Interviewer: The binder covers a surface of a bacterial N-acetyltransferase domain-containing protein where acidic side chains surround aromatic and aliphatic patches.

Target sequence: MAVREATTSDRGGLVRIIEGTGNLTREEKDCALELLDIYLGNPLQKDYFFIAAVANSGMPAGYACYGKTPLTDAVYDLYWVLVDGGVRGQGIGSLLLENVEALIGKEGARLLVAETSGLPAYEAAREFYLKRGFTVESRIKDFYKPGDDLITYVKRY

Starting minibinder: SLIDIIDRIAAENEEARELRDRYRGVLDILDNLEENTPENRRRVRRQLALAKRLYRELRRLGPVAKIRAHRLMRQALERVEAFLAQ

In silico complex, binder last:
Amino acid sequence: MAVREATTSDRGGLVRIIEGTGNLTREEKDCALELLDIYLGNPLQKDYFFIAAVANSGMPAGYACYGKTPLTDAVYDLYWVLVDGGVRGQGIGSLLLENVEALIGKEGARLLVAETSGLPAYEAAREFYLKRGFTVESRIKDFYKPGDDLITYVKRY
Amino acid sequence: SLIDIIDRIAAENEEARELRDRYRGVLDILDNLEENTPENRRRVRRQLALAKRLYRELRRLGPVAKIRAHRLMRQALERVEAFLAQ
Repeated sequence: MAVREATTSDRGGLVRIIEGTGNLTREEKDCALELLDIYLGNPLQKDYFFIAAVANSGMPAGYACYGKTPLTDAVYDLYWVLVDGGVRGQGIGSLLLENVEALIGKEGARLLVAETSGLPAYEAAREFYLKRGFTVESRIKDFYKPGDDLITYVKRY
Repeated sequence: SLIDIIDRIAAENEEARELRDRYRGVLDILDNLEENTPENRRRVRRQLALAKRLYRELRRLGPVAKIRAHRLMRQALERVEAFLAQ
């Protein structure tokens, strides 16, 4: 398993991973696909960066998407870390996150920010961040609707 | 319920779409400011201030809105930088 920048040859595999994710809404999947195509279609854009974990076969097993937060001093957002359902539980998400942290660390990152919902469907995402050194920095109760909170996780460097 | 979830998503999408349309108007104005004159510098600063306000409003509507707002804000900053560099 190797991690590298995503390329146009990865698109089919990454689309499959995005579409196969059970805990993303249609709107979130559409956004993830849009970001991927912005990244692949213009190598000079600086908003969204994609790294892929690729098996020896050349098949993408997961990806991370991140970007620098505008109007900040070296704050970054982790938009998604998605792993193919067929290979979950093999540490691929942690490998992708470690590679994001190394890349933004070269740029002097101070904070890495991830947001998720408080709903039960997002418990795995919340556990993933907590286990990897993120802390809850804010919780806006009922943000999406009654009972559905916005939770912000931050890792400091 | 599922209907409640669908209604929430629809309402957030409409507000987000309206804000993105206003943001596109800012970018259009910035794209049409050619010469770095005192008058055009004042217009660029007004548009940048509006872009920052729209960015803050848009990013609070949810994660999808925030992700898209980051690109819009950077696009505005890039145009301002290009204008000031002439």

How do they meet?

Designer: Mainly through the binder's fourth helix, whose K66, R68, R71 and R74 pair with target carboxylates. All structures and outcomes here are computed, so experiments might show something different.

Interviewer: Does M73->L, in the binder's fourth helix, bring stronger binding than the starting design?

Designer: Yes, stronger binding is predicted. Leucine, like methionine, rests against target P70 and L71, and its branched shape may suit that greasy spot. The binder also shifts, gaining contact with target F143 and losing a salt bridge to D148, so the cause is uncertain. This becomes the current lead.

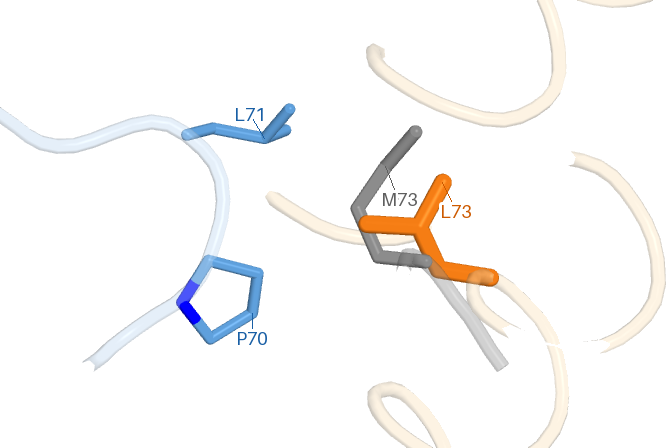
M73->L beside target P70 and L71, with the old side chain gray, the new one orange and target residues blue. Throughout, dashed lines are the polar contacts of just the one model drawn; the discussion ignores those that don't recur across predictions.

Interviewer: Quick question: does H70->N, in the same helix, help it bind?

Designer: No, it is predicted to bind worse. Histidine touches target D47, Y48 and P70 and hydrogen-bonds to Y48. The smaller asparagine keeps P70 but bonds to D77 and Y79 instead. The binder moves and its Y55 leaves target P70 and L71, which may outweigh the new bonds.

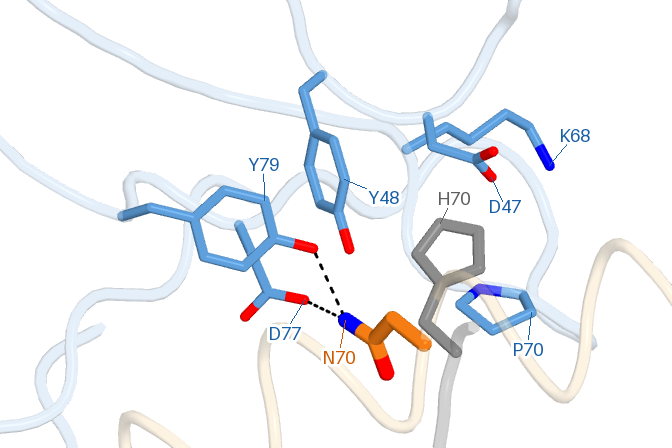
H70->N among target Y48, P70, D77 and Y79.

Interviewer: Is R53->K, V64->I, I67->M and F83->Y together an upgrade?

Designer: No, a predicted downgrade. Binder positions 53 and 83 make no lasting contact. Isoleucine at 64 keeps target C31 but loses E27 and E28, while methionine at 67 gives up C31 and gains a backbone hydrogen bond to Y48. No single substitution can be blamed.

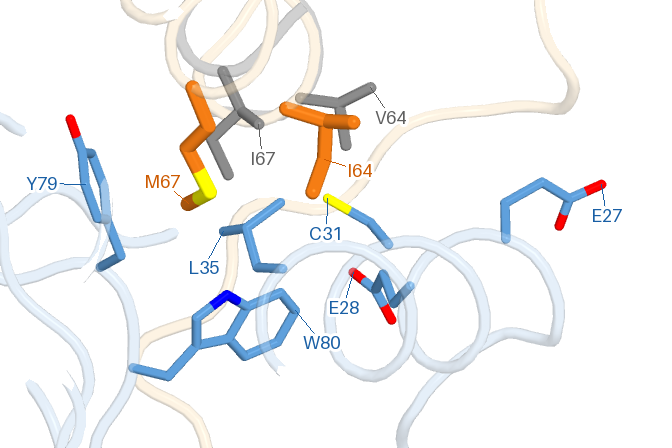
I67->M and V64->I near target C31, L35, Y79 and W80.

Interviewer: Tell me whether L30->V gains or loses affinity.

Designer: Neither; computed affinity is about unchanged. This second-helix position is off the interface with either side chain. Binder R71 trades target D47 for E34, but the current lead stays.

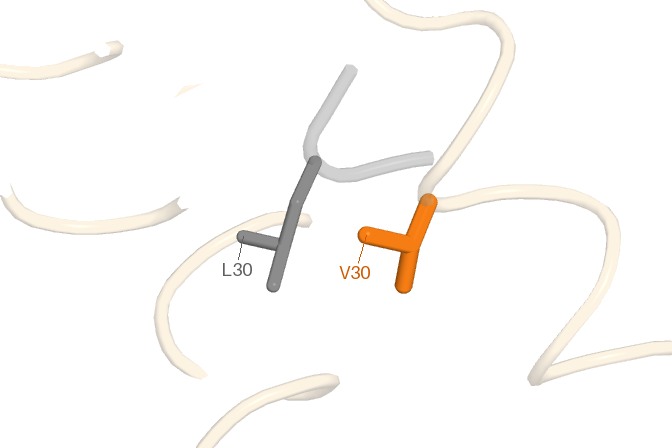
L30->V, with no target residue close enough to draw.

Interviewer: Do I3->R, G25->E and H70->N strengthen binding?

Designer: No, modelled binding weakens. Positions 3 and 25, in the binder's first two helices, stay clear of the target. Asparagine again swaps the bond to target Y48 for bonds to D77 and Y79, and binder Y55 and R56 lose target L71, much as in the second round.

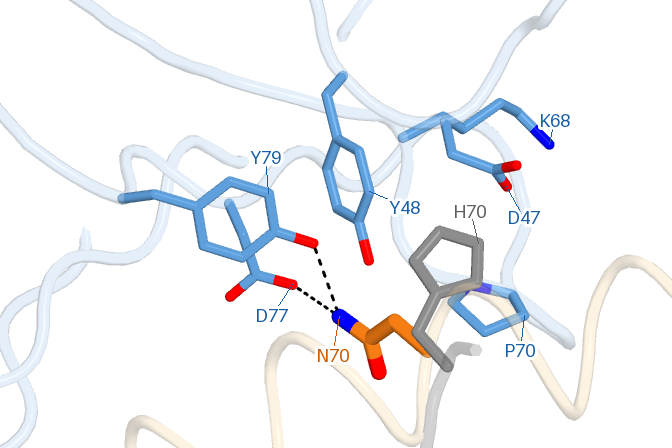
H70->N near target Y48, D77 and Y79.

Interviewer: Do K52->L, Y55->W and H70->Y make it bind better?

Designer: No, the prediction is far worse. In the third helix, leucine only grazes target L71, which lysine lay against, and tryptophan loses tyrosine's hold on P70 and L71. The new Y70 reaches target Y79 but lacks histidine's bond to Y48. Larger rings may fit poorly here, though their effects aren't separated.

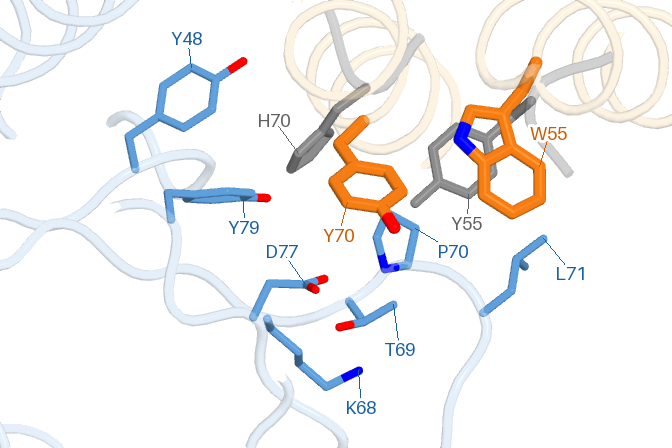
H70->Y and Y55->W around target P70, L71 and Y79.

Interviewer: Is R74->Q, in the fourth helix, an upgrade?

Designer: No, a downgrade in the model. Arginine forms a salt bridge with target D47. Glutamine still hydrogen-bonds to that aspartate but is neutral, which suggests the positive charge matters.

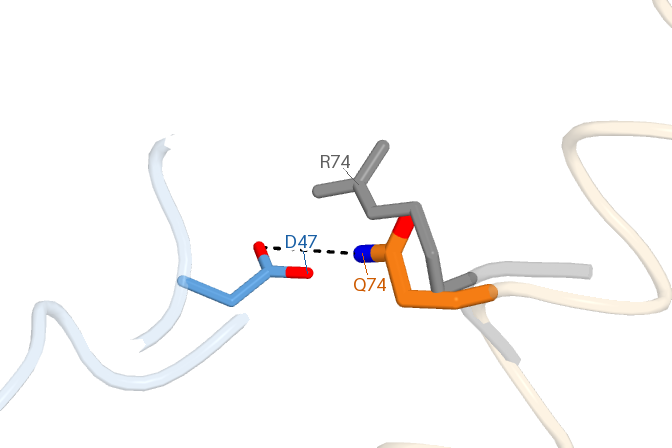
R74->Q beside target D47.

Interviewer: Does I3->A gain or lose affinity?

Designer: Neither, as predicted affinity holds level. Neither side chain engages the target, so the current lead stands.

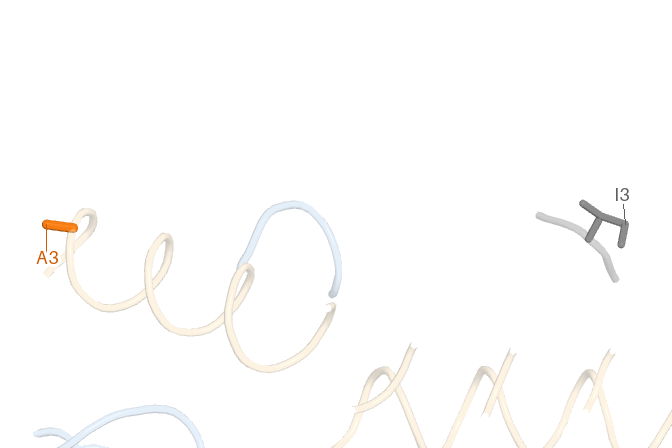
I3->A, with the old binder laid onto the new pose and no target residue within range.

Interviewer: Do I5->T, I67->A, H70->N and L73->M bring stronger binding?

Designer: Yes, stronger binding is expected, and all four carry forward. Threonine drops the first helix's faint touch on target E34. Alanine gives up target C31, L35 and W80, keeps Y79, and bonds to Y48 through its backbone. N70 bonds to target D77 and Y79, and the restored methionine keeps P70 and L71. Asparagine fared worse alongside I67 and L73, so perhaps a smaller neighbor lets it settle, but nothing isolates that.

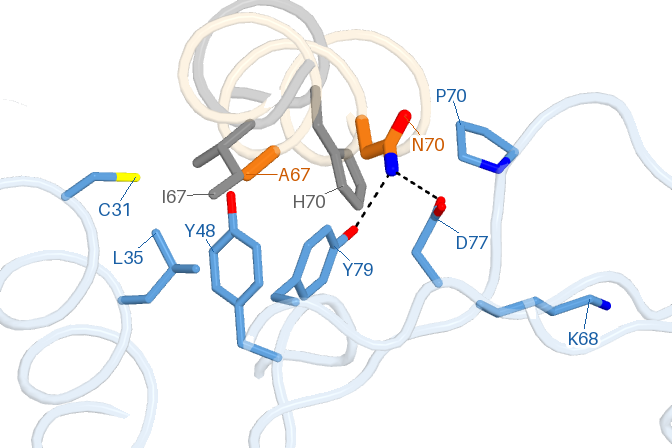
H70->N and I67->A near target Y48, D77 and Y79.

Interviewer: Does R60->W, in the third helix, improve binding?

Designer: No, computed binding drops. Arginine only brushes target F143, whereas tryptophan lies against I140 and the binder shifts. Accommodating the ring may cost more than its contact earns.

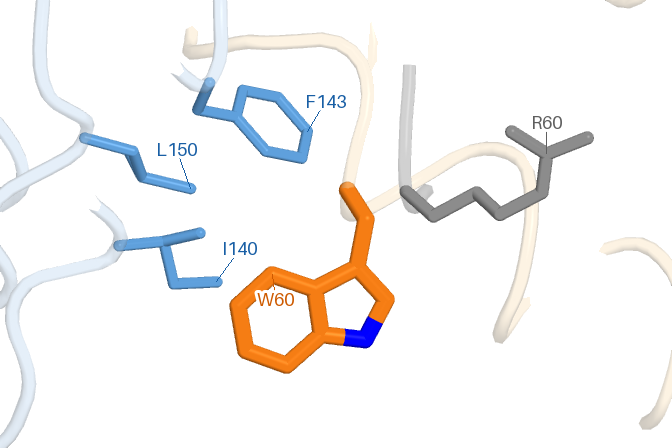
R60->W near target I140, F143 and L150.

Interviewer: Is Y55->N, R60->F and R74->Q an upgrade?

Designer: No, a large predicted downgrade, with no reliable placement of the binder, so new contacts can't be described. The set removes the ring covering target P70 and L71 and the charge facing D47, both plausible costs.

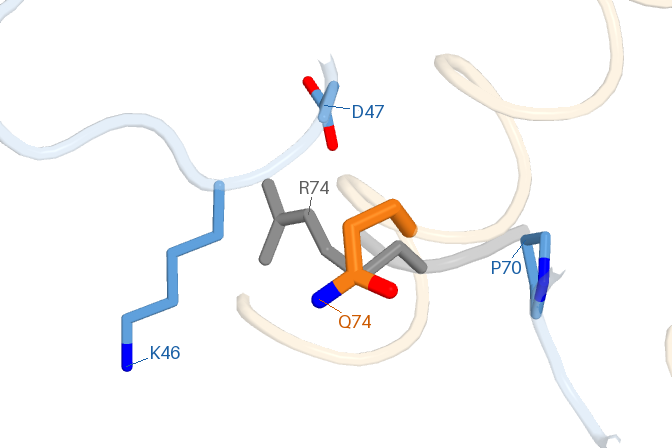
R74->Q with target K46, D47 and P70.

Interviewer: Tell me whether Y55->M, R59->E, R68->Q and R71->E gain or lose affinity.

Designer: They lose a great deal in the prediction, and again the binding arrangement is uncertain. In the current lead, R68 pairs with target E34, and R71 pairs with D47 while lying along I38 and Y48. Replacing those arginines and adding acids probably clashes with this acidic surface, though Y55's ring goes too.

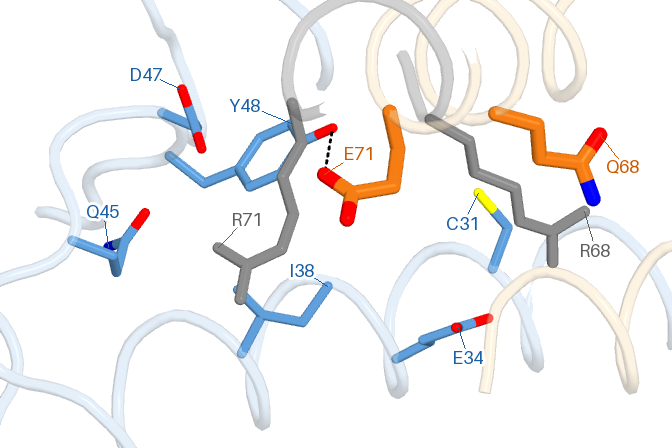
R71->E and R68->Q near target E34, I38, D47 and Y48.

Interviewer: Does R53->K alone strengthen binding?

Designer: No; modelled binding matches the current lead. This third-helix position keeps its charge and stays out of contact.

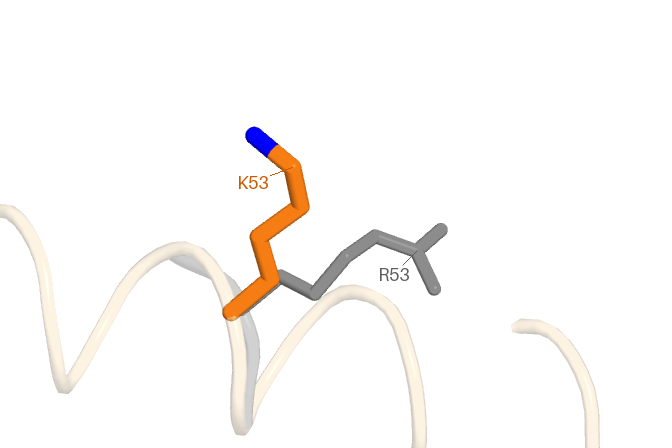
R53->K, with no target residue near enough to show.

Interviewer: Do I3->A, E39->D and A65->F make it bind better?

Designer: No, predicted binding stays about the same. None engages the target before or after, even position 65 on the fourth helix, so they aren't kept.

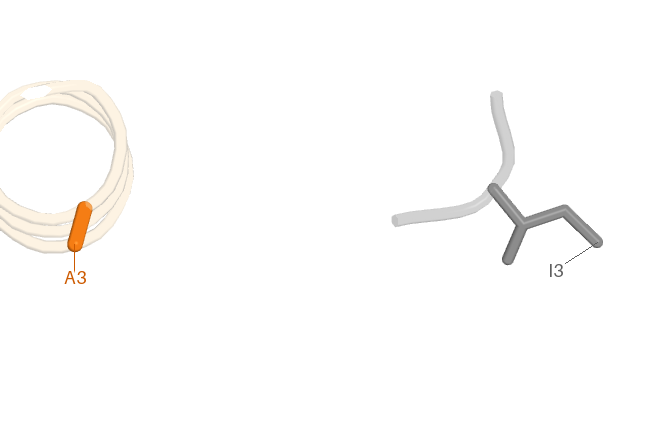
I3->A, with the old binder overlaid on the new pose and no target residue nearby.

Interviewer: Is E12->D, L27->F and R79->L an upgrade?

Designer: Yes, a predicted upgrade, and the new current lead. Their own contacts don't explain it: binder positions 27 and 79 stay off the target, and D12 sits near target E27, a like charge. Elsewhere, binder R8 gains a salt bridge to target E34 and R68 meets C31, so the benefit may be indirect.

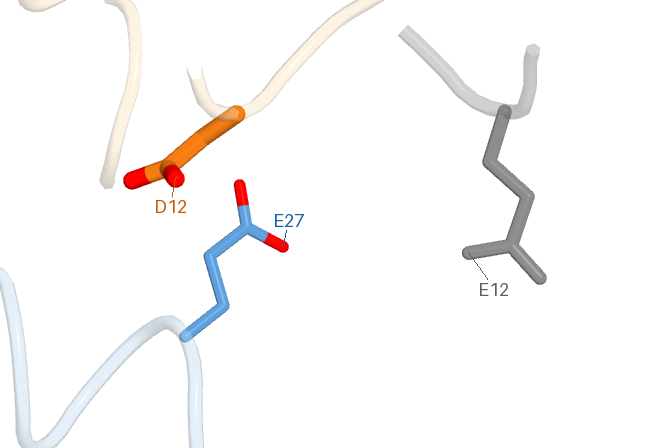
E12->D near target E27, with the old binder laid onto the new pose.

Interviewer: Do D12->N, A67->E and L77->Y gain or lose affinity?

Designer: They lose heavily in the model. Asparagine removes the like charge near target E27, and tyrosine keeps leucine's contact with L71. Glutamate at 67 reaches target C31 and L35 and bonds to Y48, but putting a charge in that largely nonpolar pocket is probably costly. It isn't tried alone, though.

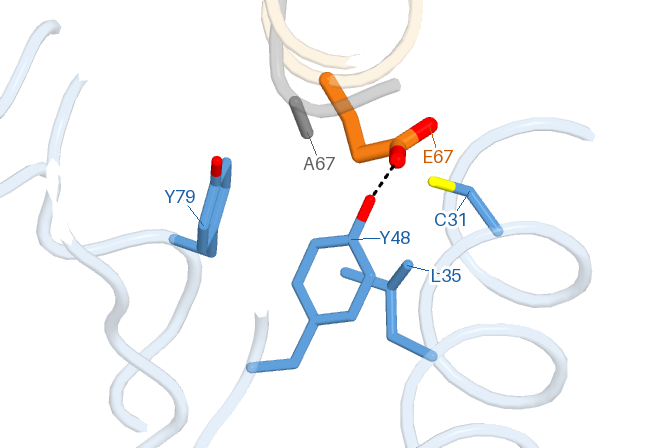
A67->E among target C31, L35, Y48 and Y79.

Interviewer: Do R59->K, L61->Y, G62->N and R74->D bring stronger binding?

Designer: No, computed binding weakens sharply. Binder positions 59 and 61 lose faint touches on target T69 and F143, while N62, in the loop, leaves F143 and bonds to E27. Aspartate at 74 replaces the salt bridge to target D47 with like charges side by side, the likeliest cost given the R74->Q result.

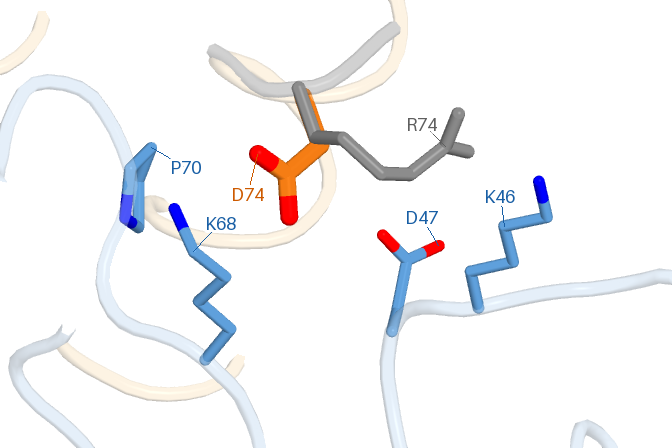
R74->D near target K46, D47 and P70.

Interviewer: Which design comes out best overall?

Designer: The one from round fifteen, predicted to bind far better than the start, with a confidently modelled interface. It carries I5->T, E12->D, L27->F, I67->A, H70->N and R79->L.

Final sequence: SLIDTIDRIAADNEEARELRDRYRGVFDILDNLEENTPENRRRVRRQLALAKRLYRELRRLGPVAKARANRLMRQALELVEAFLAQ

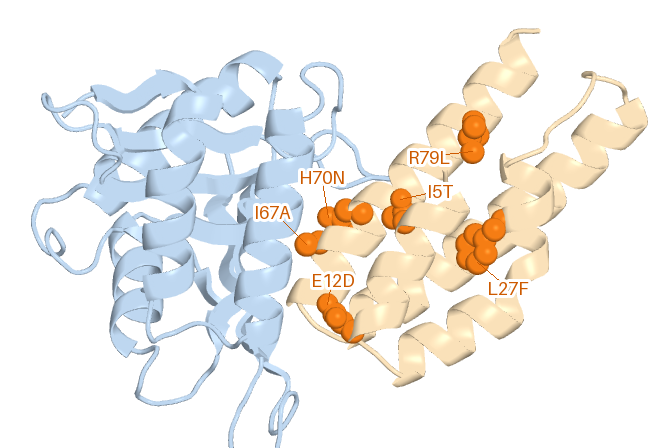
The whole final complex, with the target pale blue, the binder pale orange and side chains that differ from the start as orange spheres.

Interviewer: What does this target want from a binder?

Designer: The predictions favor positive side chains facing its acids: binder K66 against target D77 and E115, R8 and R68 against E34, and R71 and R74 against D47. Only R74 is probed alone. They favor covering target P70 and L71 with binder Y55, methionine or leucine at 73, and L77. A small residue at binder position 67 and asparagine at 70 do well in combination, bonding to target Y48, D77 and Y79, though asparagine alone does not. They disfavor tryptophan at 60 and loss of charge at 74 and, judging from combined substitutions, replacing Y55 or placing acids at 67, 71 or 74.